Nanobody variants against a bacterial CPXCG motif protein

The target is a CPXCG motif-containing cysteine-rich protein from bacteria: MSQSKCPVCNCKQFHVKNPDDEYDVYEFECREGEICFEEDLDDEECPVVADDTETYCNACAWHDKFAKIKK

The starting binder is a nanobody, numbered sequentially along its chain: QLQLQESGPGLVKPSETLSLTCTVSGGSGSLLDYLWGWIRQPPGKGLEWIGHIFDGVITHYNPSLENRVTISVDTSKNQFSLKLSSVTAADTAVYYCARFVPGGHRPGELLIKYRGQGTLVTVSS

The two are predicted to dock like this:
């Protein structure tokens, strides 16, 4: 049913940046409002993705607040 | 864990075509779902982006190289490749294959998520 997709290119993969290192990113998909990070992340390693967290498409230049793609 | 390994000849004669292959292992999903490409570092200089490919067919190349460069994907082998034609000594560099994600503060800015160890290609007679 509900899988979040980029509003520009329809890509289902996104990332957020590490606030301590903008060149380090955490990749995820979002299904039914649930954030599924790339494998090998422990709970302690997972960043917080809030409604106002800047979220980036993995395939195009789209980025905006997570709330814009949250379903 | 995702790993990228470059392969190809380390010595290429001037005017010929430089041809490299990157073998991708340890990842999940299709190669078509990601941005793959190549960067290089000439001796004593900074990194230069060569280009990338998405969805197996959507390519973007460095404008200074675009007349000579082709990047392609072979999903059946989990490989993508670089061909750079008509090489000169200026093309001598360490070549890296990479997986990119869009990011940063400017349109079109890419971040390197994964990078191979690099392979030196020397253009010489």
């Amino acid at each position: 049913m509900s899988q979040s997709k980029c509003p520009v290119c329809n890509c289902k993969q996104f990332h957020v940046k590490n606030p301590d290192d903008e060149y380090d990113v955490y990749e995820f998909e979002c299904r039914e409002g649930e954030i599924c990070f790339e494998e090998d992340l422990d709970d302690e390693e997972c960043p917080v993705v809030a409604d106002d967290t800047e979220t980036y498409c993995n395939a195009c230049a789209w980025h905006d607040k997570f709330a814009k793609i949250k379903k | 864990q995702l790993q990228l390994q470059e392969s190809g000849p380390g010595l290429v004669k001037p005017s010929e075509t430089l041809s490299l292959t990157c073998t991708v292992s340890g990842g999940s999903g299709s190669l078509l779902d990601y941005l793959w490409g190549w960067i290089r570092q000439p001796p004593g200089k900074g990194l230069e982006w060569i280009g990338h490919i998405f969805d197996g067919v959507i390519t973007h190349y460095n404008p200074s190289l675009e007349n000579r460069v082709t990047i392609s994907v072979d999903t059946s082998k989990n490989q993508f490749s670089l061909k750079l034609s008509s090489v000169t000594a200026a093309d001598t560099a360490v070549y890296y294959c990479a997986r990119f994600v869009p990011g940063g503060h400017r349109p079109g800015e890419l971040l390197i998520k994964y990078r191979g160890q690099g392979t030196l290609v020397t253009v010489s007679s």

All structures and binding effects here are computed predictions, not laboratory measurements.

Could you tell me whether p.Tyr34Thr makes the nanobody a weaker predicted binder?

Result: Yes, it is predicted to be weaker, so the starting sequence remains the template, the best design so far. A large aromatic ring in the binder's first recognition loop, CDR1, gives way to a short, branched side chain. Neither version is placed reliably on the target, so no particular contact can be blamed.

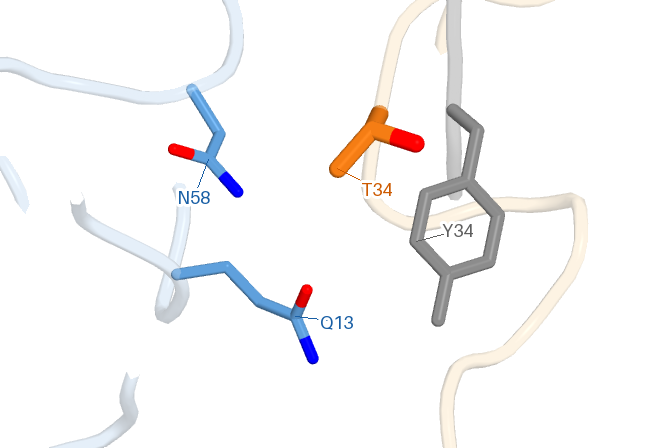
Close-up of p.Tyr34Thr, with the old side chain in gray, the new one in orange, and target residues Gln13 and Asn58 in blue. Throughout, dashed lines are the polar contacts of just the one model drawn; some don't hold up in repeat predictions, and the text doesn't count them.

Consider p.His105Tyr. Does it raise, lower, or preserve predicted binding?

Result: It roughly preserves predicted binding and is not kept. One polar ring replaces another in the binder's CDR3 loop, and the binding geometry is uncertain with either.

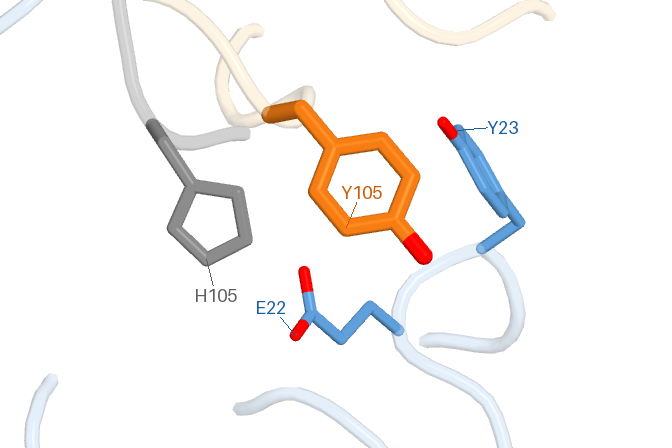
The p.His105Tyr change with target residues Glu22 and Tyr23.

What does p.Gly104Glu do to the modelled strength of the complex?

Result: It weakens the modelled complex. Glutamate adds negative charge to CDR3 and restricts a backbone that glycine leaves flexible. Either might matter, but there is no dependable structure to distinguish them.

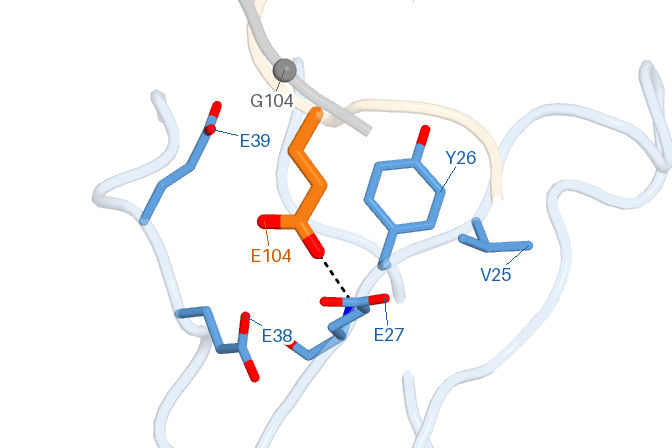
The p.Gly104Glu change, with the old binder laid onto the new pose, beside target residues including Val25, Glu27 and Glu38.

How should the p.Arg99Glu mutant rank against the template in predicted binding?

Result: Below the template, by prediction. The charge at the base of CDR3 turns from positive to negative. Because the target is rich in acidic residues, repulsion is a reasonable guess, although neither model establishes a contact.

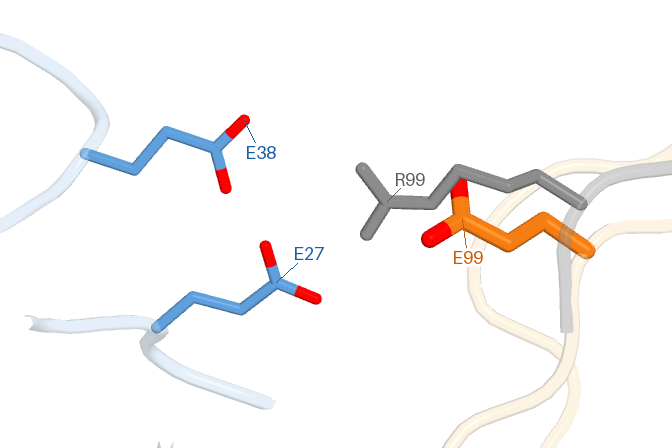
The p.Arg99Glu change with target residues Glu27 and Glu38.

I was wondering whether p.Val101Ala is expected to make this a weaker binder.

Result: Yes, weaker binding is expected. Alanine removes two methyl groups from this CDR3 position, leaving less nonpolar surface to bury. Where that surface would sit is unresolved for both mutant and template.

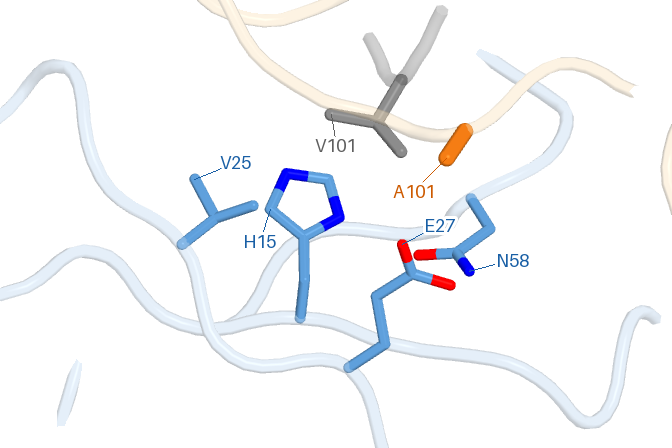
The p.Val101Ala change with target residues His15, Val25, Glu27 and Asn58.

Consider p.Tyr114Phe. Does computed binding rise, fall, or hold?

Result: Computed binding holds about level, and the template stays. This residue at the end of CDR3 keeps its ring and loses its hydroxyl, which suggests that the hydroxyl adds little while the binder's placement is uncertain.

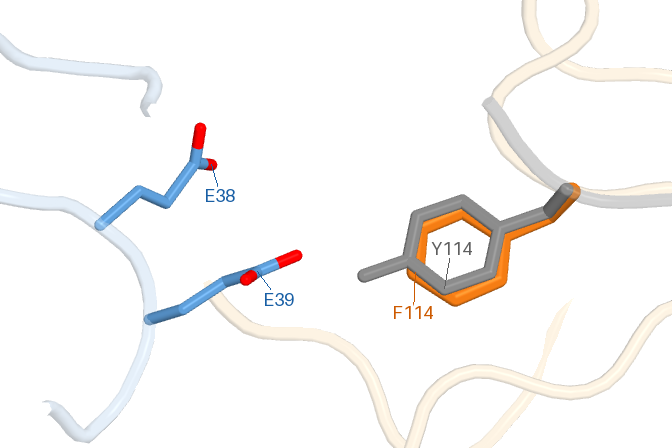
The p.Tyr114Phe change with target residues Glu38 and Glu39.

What does p.Asp33Asn do to the predicted strength of the complex?

Result: Nothing notable is predicted. A neutral amide replaces a similarly sized acid in CDR1. Removing this negative charge does not help, even against an acidic target, and neither model offers trustworthy contacts.

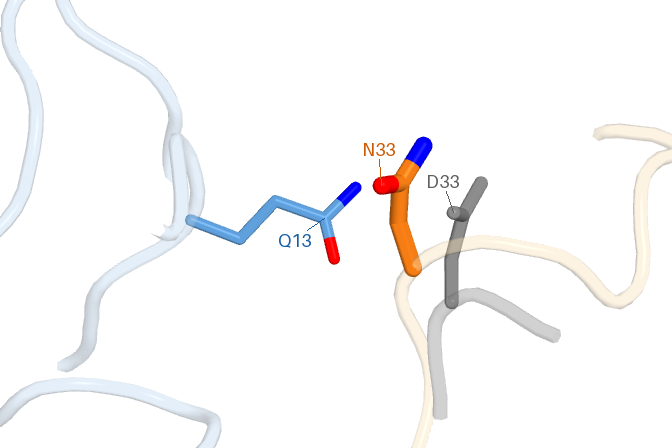
The p.Asp33Asn change with target residue Gln13.

Where does the p.Val101Ser mutant rank against the template in computed binding?

Result: It is computed to rank below the template. Serine is smaller and more polar than valine. Together with the alanine result, this suggests that CDR3 benefits from nonpolar bulk here, though the geometry is again unresolved.

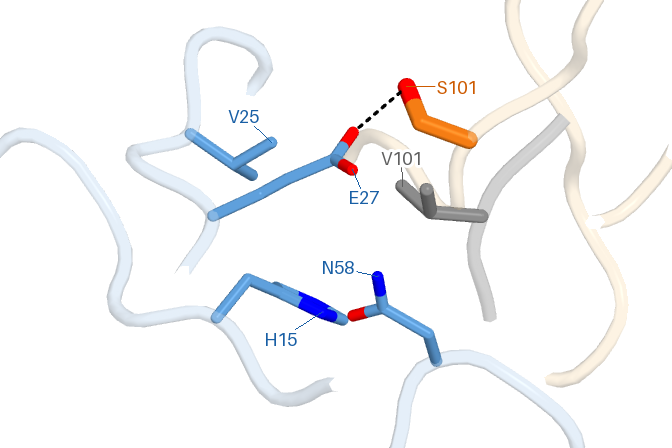
The p.Val101Ser change with target residues His15, Val25, Glu27 and Asn58.

Might you tell me whether p.Tyr34Ile weakens predicted binding?

Result: Yes, predicted binding is weaker. Isoleucine is hydrophobic, but like threonine it branches next to the backbone and lacks a ring. That shape may suit this CDR1 position poorly, an inference the uncertain structures cannot check.

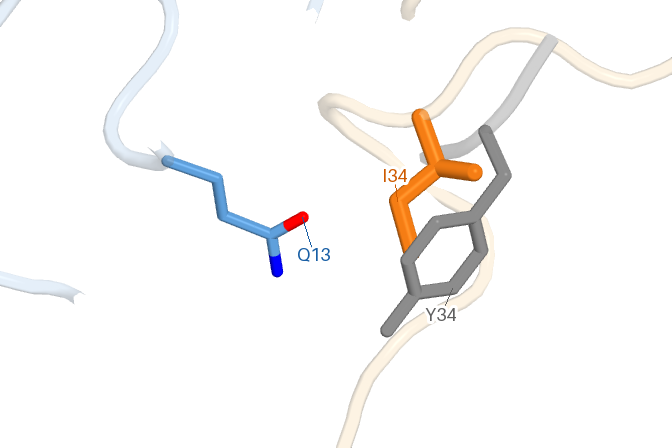
The p.Tyr34Ile change with target residue Gln13.

Consider p.Phe54His. Does it raise, lower, or preserve modelled binding?

Result: It leaves modelled binding about the same, and phenylalanine stays. Histidine puts a smaller, more polar ring in the CDR2 loop. With neither version convincingly docked, the tie says little about what this position needs.

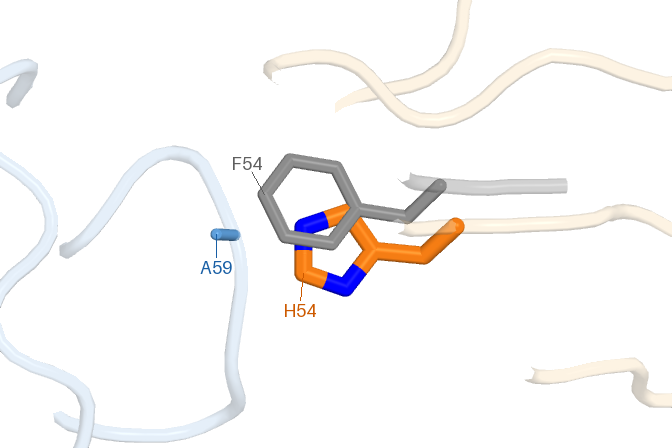
The p.Phe54His change with target residue Ala59.

What does p.Pro102Phe do to the computed strength of the complex?

Result: It greatly strengthens the computed complex, and this mutant becomes the template. With proline in this CDR3 position, the binder has no reliable placement. Now its Phe102 rests against target Ala59, Cys60 and Ala61, while its backbone hydrogen-bonds to target His15 and to the backbone of target Asn58.

Proline has no backbone NH to donate and constrains the shape of a loop. Replacing it plausibly lets the two backbones pair, with the larger side chain adding contact surface.

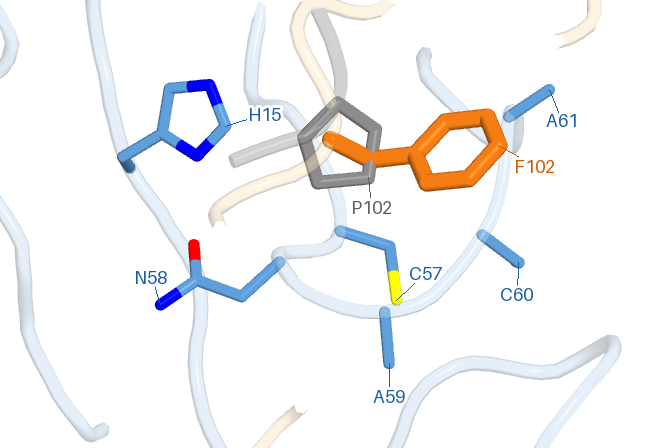
The p.Pro102Phe change with target His15 and the stretch from Cys57 to Ala61.

How should the p.Gly103Ile mutant rank against this template in predicted binding?

Result: Above it in the prediction, so the change is carried forward. Binder position 103 in CDR3 keeps its backbone hydrogen bond to target Lys17, and the new side chain lies against target Tyr23. Covering that ring with a nonpolar group is a likely source of the gain.

The surroundings shift too. The salt bridge to target Glu38 passes from binder Arg99 to Lys113, binder Gly104 loses its backbone hydrogen bond to target His63, and binder His105 no longer leans on target Lys17.

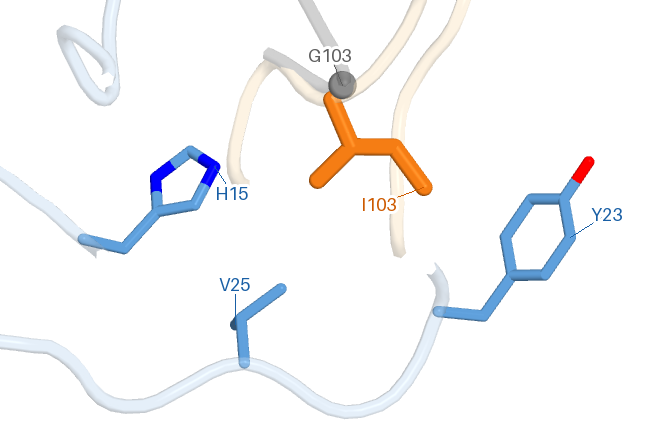
The p.Gly103Ile change with target residues His15, Tyr23 and Val25.

I was wondering whether p.Tyr34Ser makes this a weaker binder in the models.

Result: Not weaker, just about equivalent as modelled, and tyrosine is retained. The tyrosine's packing against target Gln13 is exchanged for a serine hydrogen bond to the same residue, and binder Leu35 gains contact with target Ala59. These may make up for the missing ring.

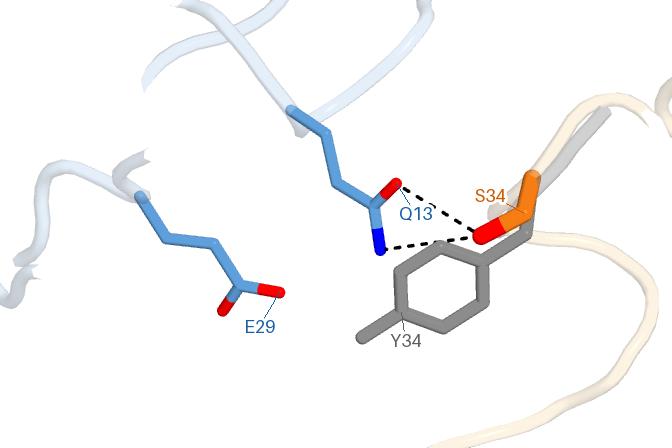
The p.Tyr34Ser change with target residues Gln13 and Glu29.

Consider p.Phe54Leu. Does predicted binding rise, fall, or hold?

Result: Predicted binding falls. Binder Phe54 spans target Cys9, Cys11 and Ala59, whereas leucine reaches only Ala59. Both side chains are hydrophobic, so the broad, flat shape of the ring seems to matter for covering the cysteines.

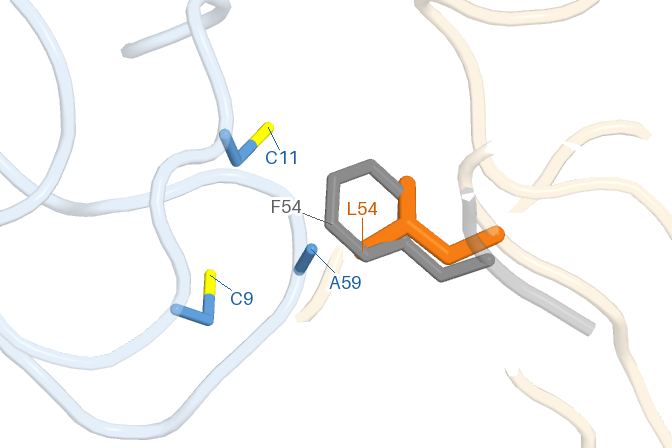
The p.Phe54Leu change with target residues Cys9, Cys11 and Ala59.

What does p.Phe54Tyr do to the expected strength of the complex?

Result: It is expected to weaken it. Tyrosine keeps contact with target Cys11 and Ala59 but, like leucine, loses Cys9. A new salt bridge from binder Asp33 to target Lys12 and contact between binder Leu35 and target Ala59 do not compensate. The added hydroxyl may displace the ring on this largely nonpolar patch.

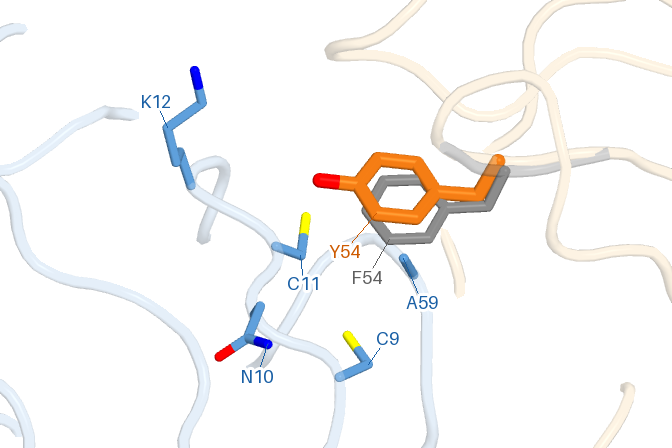
The p.Phe54Tyr change with target residues including Cys9, Cys11, Lys12 and Ala59.

Where does the p.Ser28Lys mutant rank against the template in computed binding?

Result: About level in computed binding, so it is not adopted. Neither side chain at this CDR1 position touches the target consistently, which may be why the extra positive charge brings nothing. Binder Lys113 loses its salt bridge to target Glu38 at no evident cost.

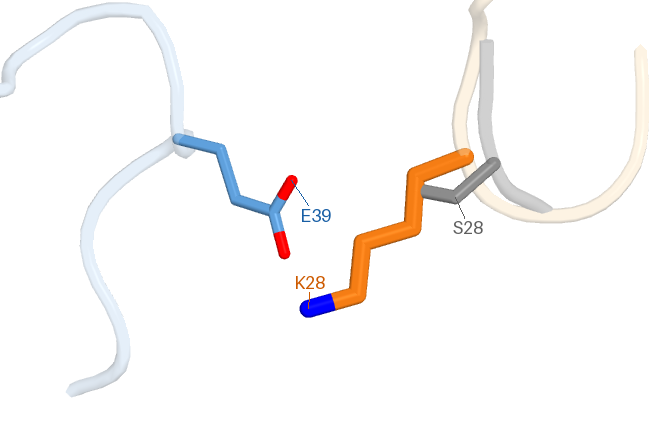
The p.Ser28Lys change with target residue Glu39.

Could you tell me whether p.Phe102Arg makes the nanobody a weaker predicted binder?

Result: Not weaker; it is predicted to be stronger, in fact, and becomes the template. Like phenylalanine, binder Arg102 pairs its backbone with that of target Asn58 and lies along target Ala59, Cys60 and Ala61. Binder Leu35 gains contact with target Ala59, while binder Arg99 loses a salt bridge to target Glu27 and binder Tyr114 a hydrogen bond to target Asp40.

These contacts do not clearly explain the gain. Arginine's long carbon chain can pack in place of a ring, and its charge may suit the acidic target, though it forms no salt bridge of its own.

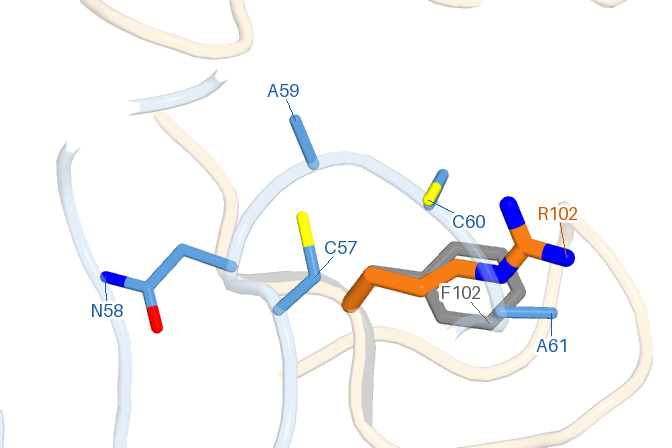
The p.Phe102Arg change with the target stretch from Cys57 to Ala61.

Consider p.Leu35Val. Does it raise, lower, or preserve predicted binding?

Result: It approximately preserves predicted binding, and leucine stays. The shorter valine still reaches target Ala59 from CDR1, so either nonpolar side chain appears adequate. Binder Arg102 trades its packing against target Ala61 for packing against Asn58.

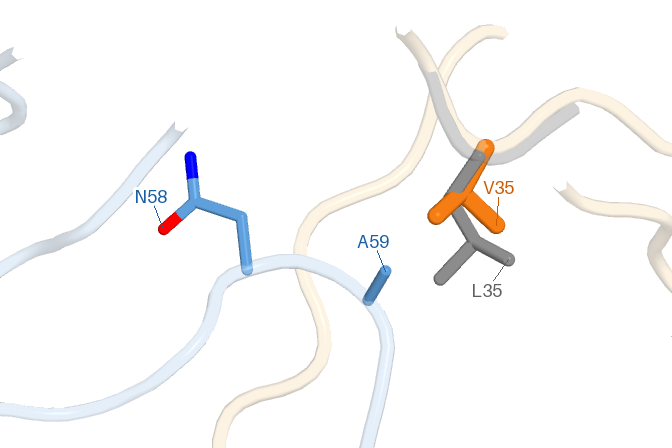
The p.Leu35Val change with target residues Asn58 and Ala59.

What does p.Tyr34Gly do to the modelled strength of the complex?

Result: It greatly weakens the modelled complex. Where tyrosine sits against target Gln13, glycine only grazes Gln13 and Cys11. The losses extend to CDR3: binder Arg102 leaves target Ala61, binder Ile103 loses its backbone hydrogen bond to target Lys17, and binder Lys113 its salt bridge to target Glu27. New contacts from binder Leu2 to target Glu38 and binder Asp33 to target Lys12 do not offset this.

Since serine is tolerated in an earlier template, the missing ring is probably not the whole cause. Glycine may both give up the hold on target Gln13 and loosen CDR1.

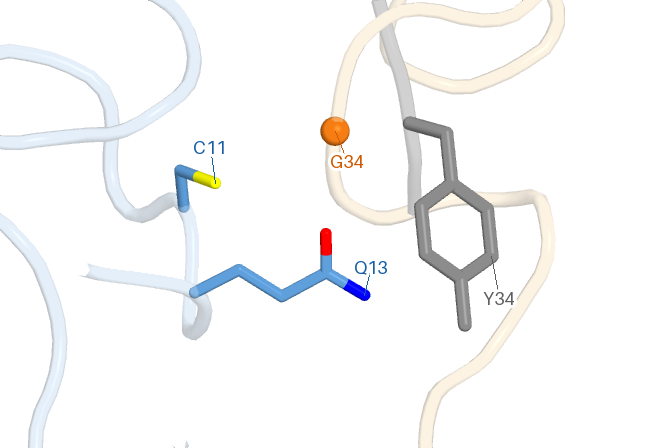
The p.Tyr34Gly change with target residues Cys11 and Gln13.

The best design overall is p.Pro102Arg + p.Gly103Ile, with position 102 reached by way of phenylalanine. It has a confidently modelled interface and is predicted to bind far better than the start.

Its sequence is: QLQLQESGPGLVKPSETLSLTCTVSGGSGSLLDYLWGWIRQPPGKGLEWIGHIFDGVITHYNPSLENRVTISVDTSKNQFSLKLSSVTAADTAVYYCARFVRIGHRPGELLIKYRGQGTLVTVSS

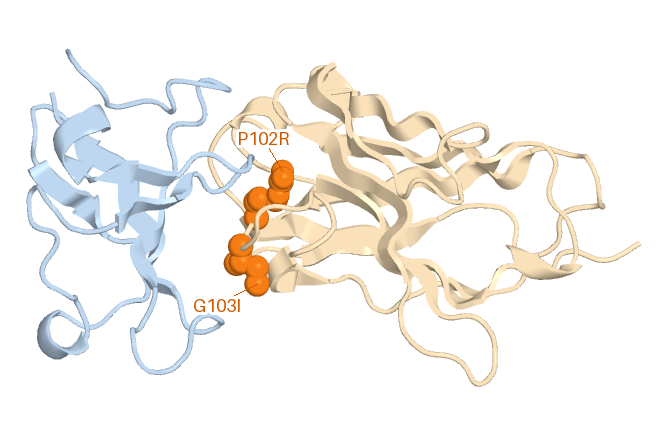
The whole final complex, with the target in pale blue, the binder in pale orange, and the side chains of p.Pro102Arg + p.Gly103Ile as orange spheres.

What, then, does this target want from a binder?

The predictions favor a CDR3 that combines backbone hydrogen bonds with side-chain packing. Binder position 102 should pair with the backbone of target Asn58 and cover target Ala59 to Ala61, with arginine preferred to phenylalanine and proline far behind. Beside it, nonpolar bulk is favored: binder Val101 against target His15 and Asn58, and binder Ile103 against target Tyr23, its backbone bonded to target Lys17. Binder Lys113 adds a salt bridge to target Glu27, though no mutant tests it directly.

In the other loops, the models favor binder Phe54 over target Cys9, Cys11 and Ala59, leucine or valine at binder position 35 against target Ala59, and tyrosine or serine at binder position 34 to engage target Gln13.

The predictions argue against glycine at binder position 34 and leucine or tyrosine at 54. Less certainly, because those complexes are poorly defined, they also disfavor threonine or isoleucine at 34, alanine or serine at 101, and glutamate at 99 or 104.